# Reading a nanobody–toxin interface, one mutation at a time

The starting design is a nanobody that sits against the strands of a toxin from Acidobacteriota, reaching onto a neighbouring loop and helix.

Target: MANSYKITEFAVSDLKEIWEYIAEFNSESASRTINELTEKFHLLANNPMLGRTEHDYIIGLRSFPYKKYVIYYFPTENGVEIYRVFHGARNIEDSFEDYFEGLKS

Starting nanobody: QVQLQESGGGLVQPGGSLRLSCAASGSSISDYIVGWYRQAPGKQREPVAISTSAGTAHYAEPVKGRFTISRDNAQNKVYLQMNSLKPEDTAVYYCWLLDGRRGKGSWGQGTQVTVSS

Structure prediction before any mutation:
Amino acid sequence: MANSYKITEFAVSDLKEIWEYIAEFNSESASRTINELTEKFHLLANNPMLGRTEHDYIIGLRSFPYKKYVIYYFPTENGVEIYRVFHGARNIEDSFEDYFEGLKS
Amino acid sequence: QVQLQESGGGLVQPGGSLRLSCAASGSSISDYIVGWYRQAPGKQREPVAISTSAGTAHYAEPVKGRFTISRDNAQNKVYLQMNSLKPEDTAVYYCWLLDGRRGKGSWGQGTQVTVSS
Repeated sequence: MANSYKITEFAVSDLKEIWEYIAEFNSESASRTINELTEKFHLLANNPMLGRTEHDYIIGLRSFPYKKYVIYYFPTENGVEIYRVFHGARNIEDSFEDYFEGLKS
Repeated sequence: QVQLQESGGGLVQPGGSLRLSCAASGSSISDYIVGWYRQAPGKQREPVAISTSAGTAHYAEPVKGRFTISRDNAQNKVYLQMNSLKPEDTAVYYCWLLDGRRGKGSWGQGTQVTVSS
């Protein structure tokens, strides 16, 4: 069975927001960007350990930068699960602040 | 707001087994990462296991091969099967849920697991 990726509803929403932002300027460029990101999802599915570990945030989480984006994903038995796709200016630590605060209690 | 309630803790001999349950209410867990953390006396709370929304499990190294996380989205429950228990597993075990859109976690009240002769 070939390796594959699964994508969360959160990541689908992230891709939609990315497409919509770019499409205000050029819909063809927006579609190309999504296709490029999807190609990286396939790359990661075949190379699940390629990204940097983000163990300090969530066990099993990895990240892979591509252009101005960061792909957050979990390795699976047969590929990867794409969790989020953030614009590079966003810091995942800021996005999961409550998680870390809960650990300090 | 999701509320979490653990059950199934107790006293067990080394080598024994326990199954923890976590009942969630207030929202469906199907879209969230869920998991278990534990805190031993005098130590910081540490991750034990997580289950992604797609059902992929990841484990902390000390429990790999002995513990199994599972989720039942229809019943809104998360489970932790703990086998081959060791004294080092003694801790309060917390159910945990991460709202990935908001980046906010919810914690249960904890259930005590004690592994002793």

All structures and mutation effects here are inferred by computation, not measured. Numbering is sequential along each chain, not an antibody scheme.

Binder I33, I50, T52 and H58 gather around target F74. CDR3 reaches target F10, I58 and R84, while framework residues Y37 and W107 lean on the helix carrying target Y99 and L103. Each mutant is made from, and compared with, the best design so far, called the baseline.

## Around the three CDR loops

The binder is altered by G105E in CDR3, and its predicted grip loosens. Glycine only grazes target D98 and Y99, and glutamate finds no steady partner. Binder A54 also loses target E81, and binder W107 loses target L103, so the cost may be indirect.

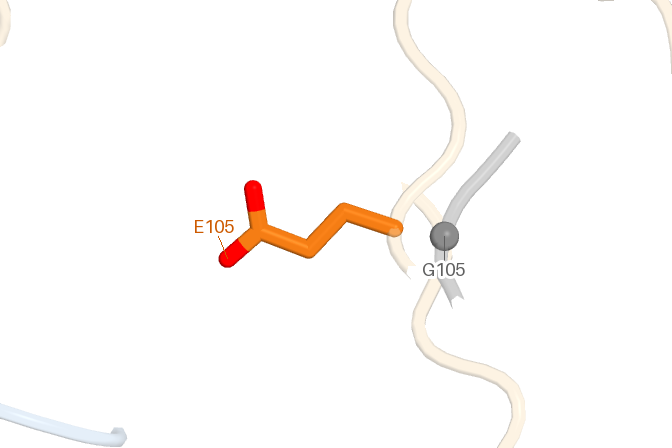
G105E, with old side chain gray and new orange; target residues, blue in close-ups, are too distant to appear here. Each close-up shows one of several predicted models, with close polar atoms joined by dashes; the text goes by what most predictions agree on, which may be fewer bonds.

The CDR1 mutant D31N is predicted to bind about as well as the baseline. Asparagine replaces a like-charge encounter with target E9 by a hydrogen bond, and binder R101 gains a salt bridge to E9. A hydrogen bond lost between binder Y37 and target Y99 may offset this. D31 stays.

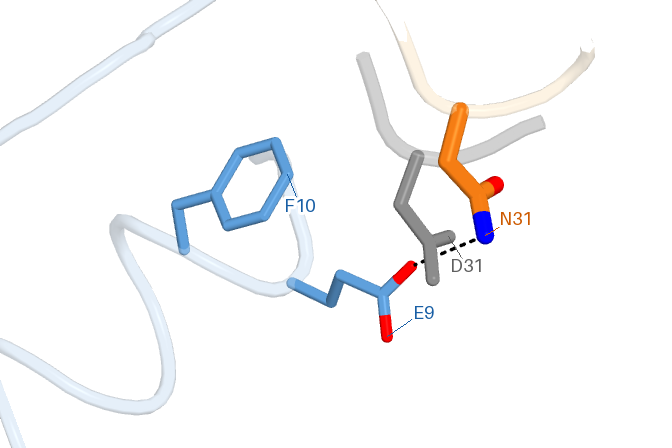
D31N beside target E9 and F10.

Binding is modelled for H58W in CDR2, which hurts it badly. Histidine nestles against target I59, G60, F74 and P75, hydrogen-bonding to the P75 backbone. With tryptophan the binder cannot be placed reliably, perhaps because the double ring is too large for this niche.

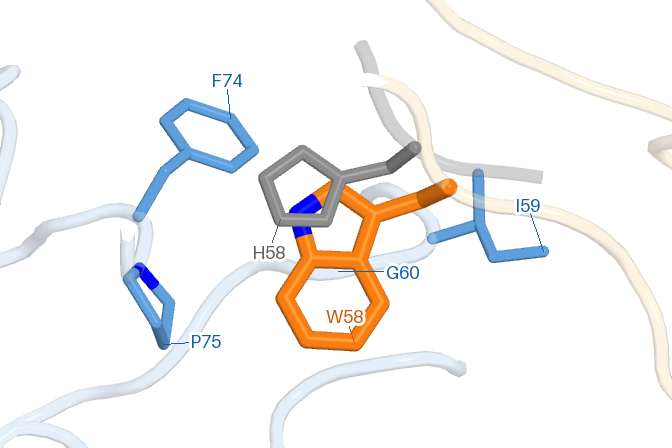
H58W with target I59, G60, F74 and P75.

Introducing A54L in CDR2 tightens the predicted grip. Alanine touches only target E81, whereas leucine also reaches K6 and T8 and forms a backbone hydrogen bond to K6. The longer side chain probably covers the nonpolar portions of these polar residues. This mutant becomes the baseline.

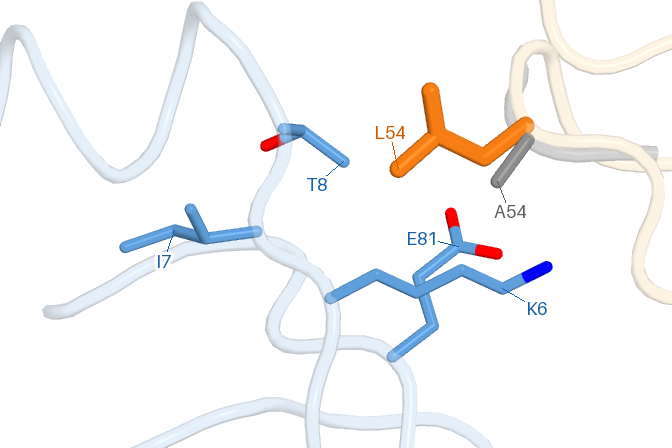
A54L with target K6, I7, T8 and E81.

Against that baseline, L98P in CDR3 is predicted to bind worse. Leucine spans target I58 and F96, but proline keeps only F96. Contacts elsewhere shift both ways, suggesting that the rigid ring reshapes the loop as well as shortening its hydrophobic reach.

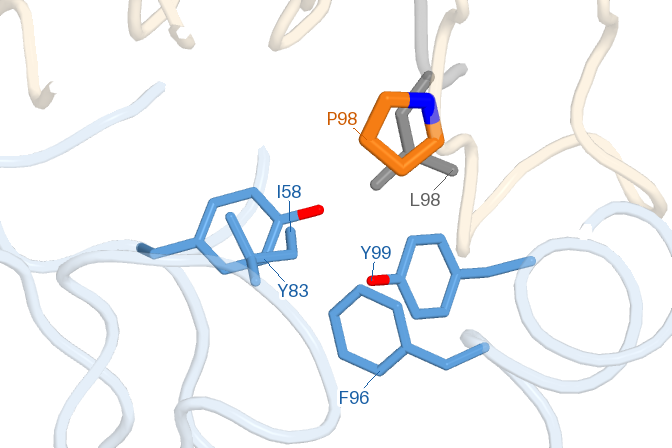
L98P with target I58, Y83, F96 and Y99.

Y59W in CDR2 neither helps nor hurts computed binding. Both aromatic rings merely brush target I59, so the extra bulk apparently has little to press against. Tyrosine stays.

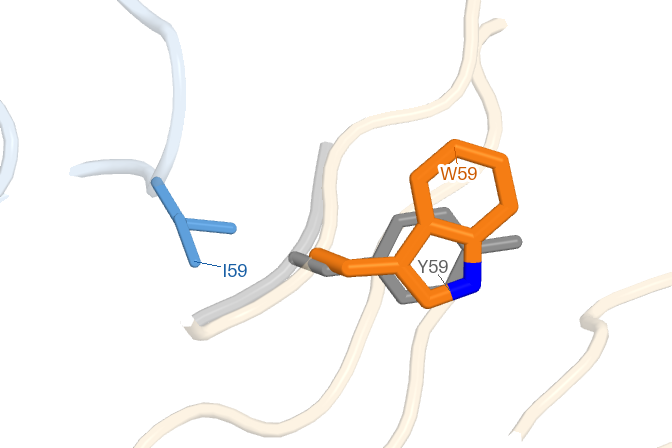
Binder Y59W beside target I59.

## CDR3 and neighbouring CDR1

Altering the binder by G103L leaves its predicted grip as it was. This CDR3 glycine skims target S95 through Y99, while leucine settles against target F86, S95 and F96. The contacts do not explain why this added packing earns nothing, and the mutation is not kept.

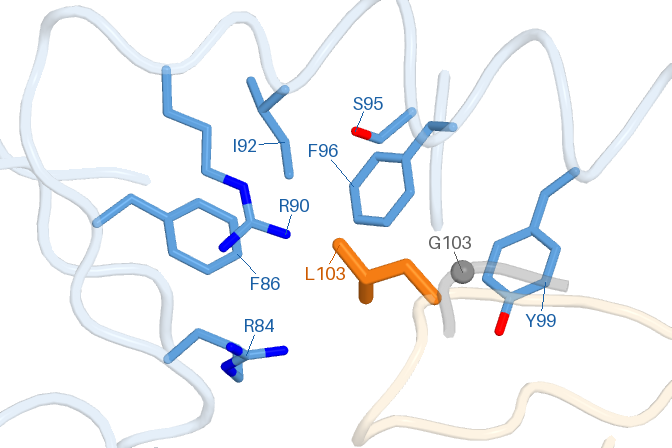
G103L with target R84, F86, R90, I92, S95, F96 and Y99.

The CDR1 mutant I33G is predicted to bind far worse than the baseline. Isoleucine rests on target F74 and Y83, whereas glycine holds no lasting contact. Removing the side chain probably leaves a gap over these aromatic rings.

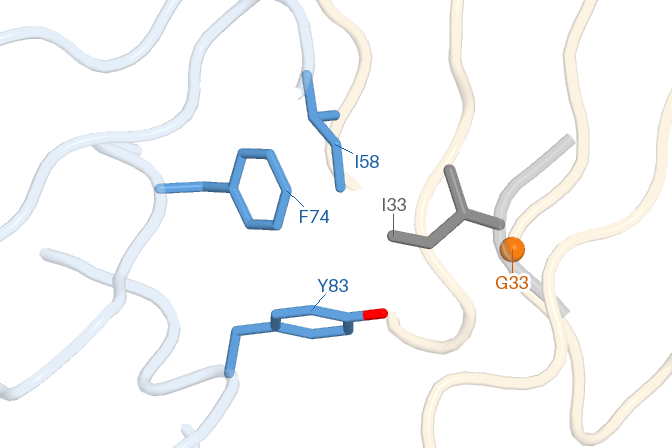
I33G with target I58, F74 and Y83.

Binding is computed for G100V in CDR3, which hurts it. Valine gains packing against target F10 and Y83 but gives up glycine's backbone hydrogen bond to target R84. CDR2 also trades contacts with target E81 and K6 for new ones with Y83. The losses seem to outweigh the gains.

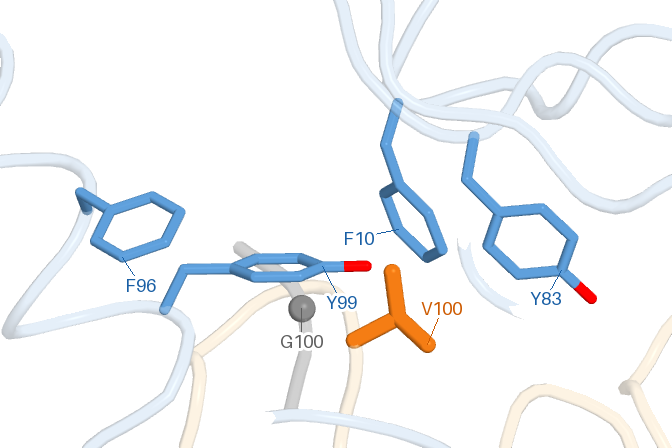
G100V with target F10, Y83, F96 and Y99.

The binder, now carrying A54L, is again altered by G105E, and its predicted grip tightens. A faint touch on target Y99 becomes one on target F100, while binder Y37 and W107 lose contacts with the target helix. These changes do not explain the gain, but the reversal shows that a mutation's effect can depend on its background. G105E joins the baseline.

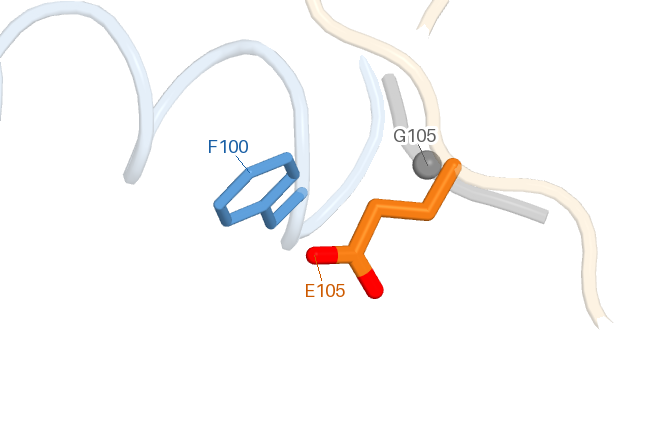
G105E beside target F100.

The G100P mutant is judged equivalent to this baseline in predicted binding. Like valine, proline lies against target F10 and Y83, yet it preserves the backbone hydrogen bond to target R84. That bond may therefore matter more here than added packing. Glycine stays.

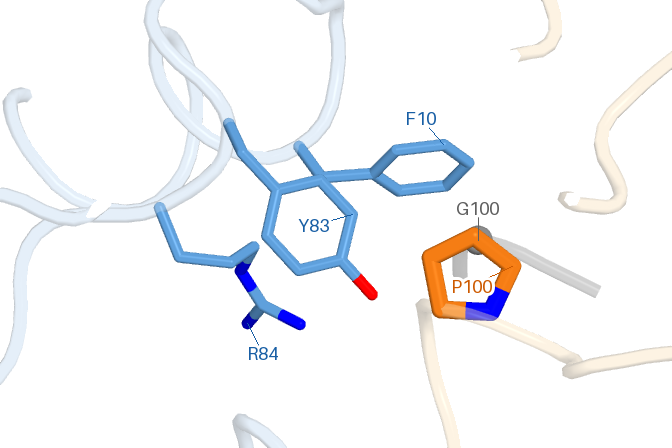
G100P with target F10, Y83 and R84.

## Around target E81, Y83 and F10

L54V in CDR2 sharply hurts modelled binding. In this baseline leucine touches target K6, I7, T8 and E81, with a backbone hydrogen bond to K6. Valine retains only E81, as alanine did, which suggests that the position needs length as well as hydrophobicity.

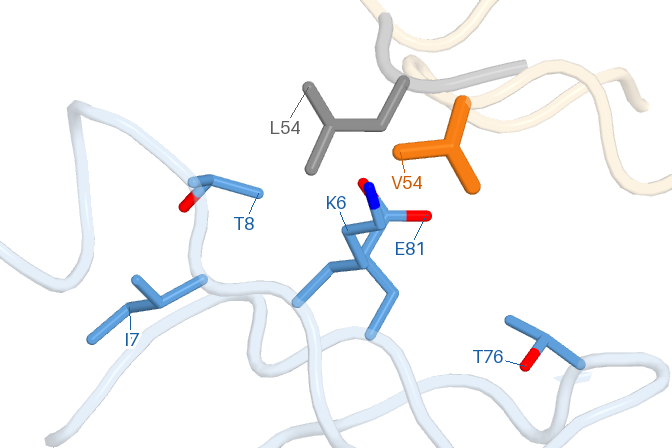
L54V with target K6, I7, T8, T76 and E81.

Changing CDR3 by R101Q loosens the predicted grip. Both side chains lie against target F10, but neutral glutamine cannot replace arginine's salt bridge to target E9. The missing charge is the likely cause.

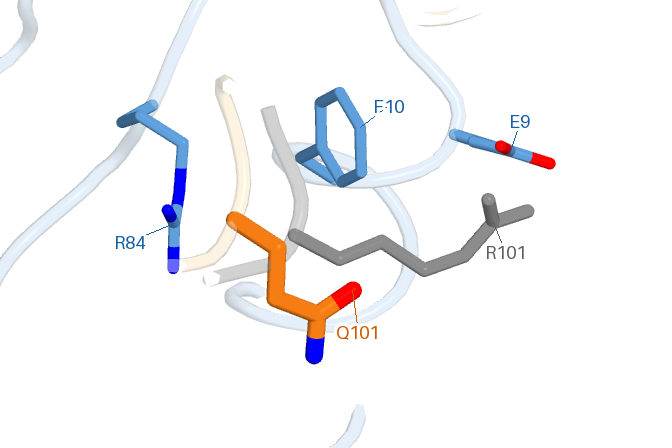
R101Q with target E9, F10 and R84.

Compared with the baseline, T52V in CDR2 is expected to bind far worse. Threonine contacts target F74 and E81 and hydrogen-bonds to E81, while the valine mutant yields no dependable binding arrangement. The two residues are nearly the same shape, which points to the lost hydroxyl.

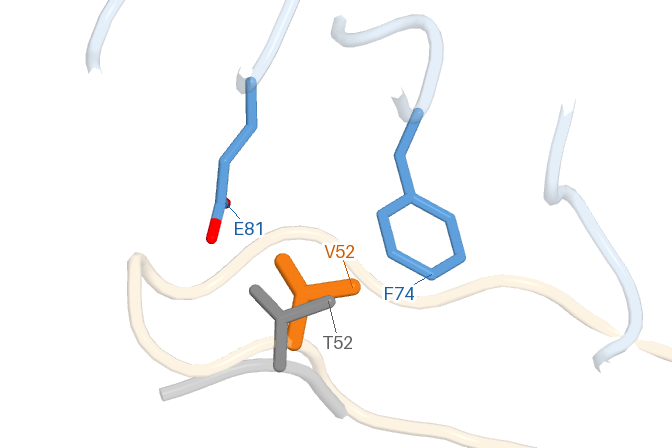
T52V with target F74 and E81.

Binding is modelled for S53I in CDR2, which helps it. Serine hardly reaches target F10, whereas isoleucine fits against T8 and F10, plausibly burying more nonpolar surface. Binder L54 switches its backbone hydrogen bond from target K6 to E81, and binder G100 gains one to target Y83. S53I is carried forward.

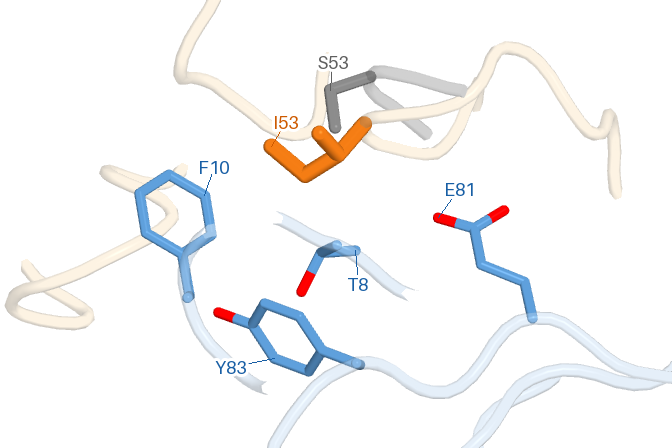
S53I with target T8, F10, E81 and Y83.

With D99L in CDR3, the binder's predicted grip loosens. Aspartate only grazes target Y83, and leucine has no stable partner. Binder I53 gains contact with Y83, but binder G100 loses its hydrogen bond there, so aspartate may help hold the loop in shape.

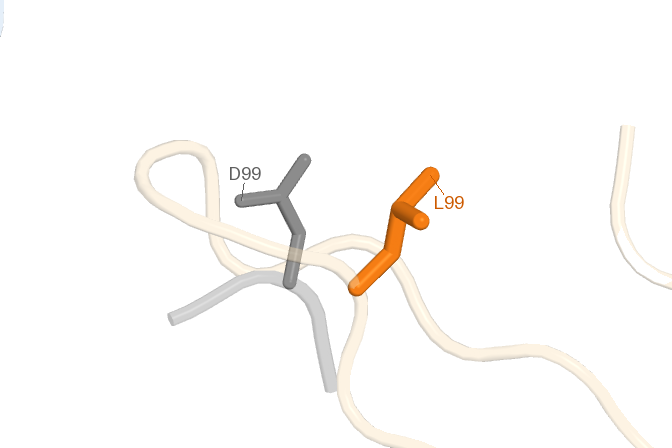
D99L, with no target residue near enough to draw.

The CDR1 mutant I33W is predicted to bind far worse than the baseline. Isoleucine's fit against target F74 and Y83 gives way to a complex too uncertain to interpret. Together with I33G, this suggests a space that needs filling but cannot take a large ring.

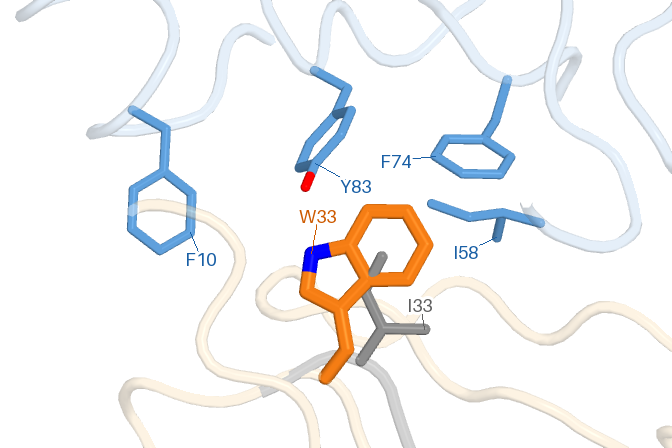
I33W with target F10, I58, F74 and Y83.

Binding is computed for I53F, which hurts it. Phenylalanine keeps target F10 but exchanges T8 for Y83, and binder D31 loses its contact with F10. A compact, branched side chain seems to suit this spot better than either a flat ring or small, polar serine. Isoleucine stays.

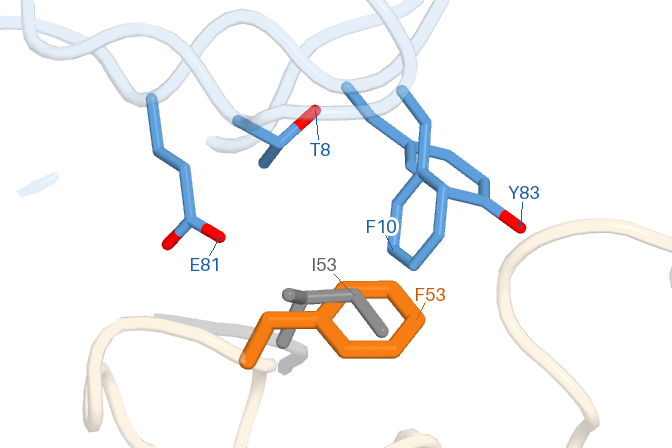
I53F with target T8, F10, E81 and Y83.

## The interface as a whole

The best design combines S53I, A54L and G105E. Its interface is confidently modelled, and it is predicted to bind far better than the start.

Best design: QVQLQESGGGLVQPGGSLRLSCAASGSSISDYIVGWYRQAPGKQREPVAISTILGTAHYAEPVKGRFTISRDNAQNKVYLQMNSLKPEDTAVYYCWLLDGRRGKESWGQGTQVTVSS

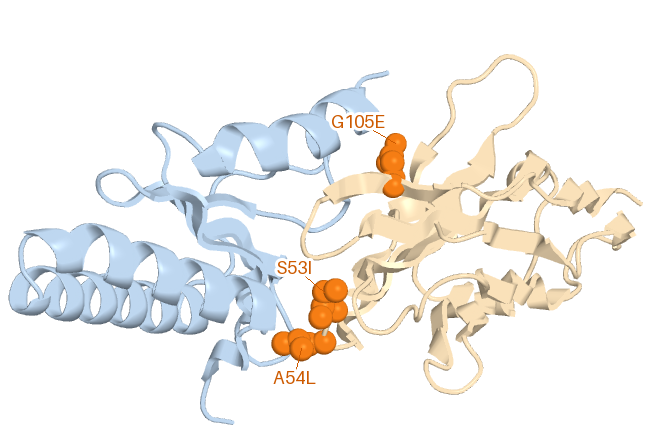
The whole final complex, with the target pale blue, the binder pale orange and side chains that differ from the start as orange spheres.

The predictions favor a binder that fits closely around target F74, E81 and Y83. That means a medium-sized hydrophobic residue at binder position 33, threonine's hydroxyl at 52 and histidine at 58. Isoleucine at 53 and leucine at 54 extend this surface toward target K6, T8 and F10.

In CDR3, they favor leucine at 98, aspartate at 99, a backbone at 100 that can bond to target R84, and arginine at 101, although its salt bridge to target E9 is absent from the final model. Glutamate at 105 is favored only once L54 is present, for reasons the contacts leave open.

The changes to avoid, by these predictions, are emptying or overfilling binder position 33, placing bulky rings at 53 or 58, shortening 54, and giving up the hydrogen bonds at 52 or 100 for a more hydrophobic side chain.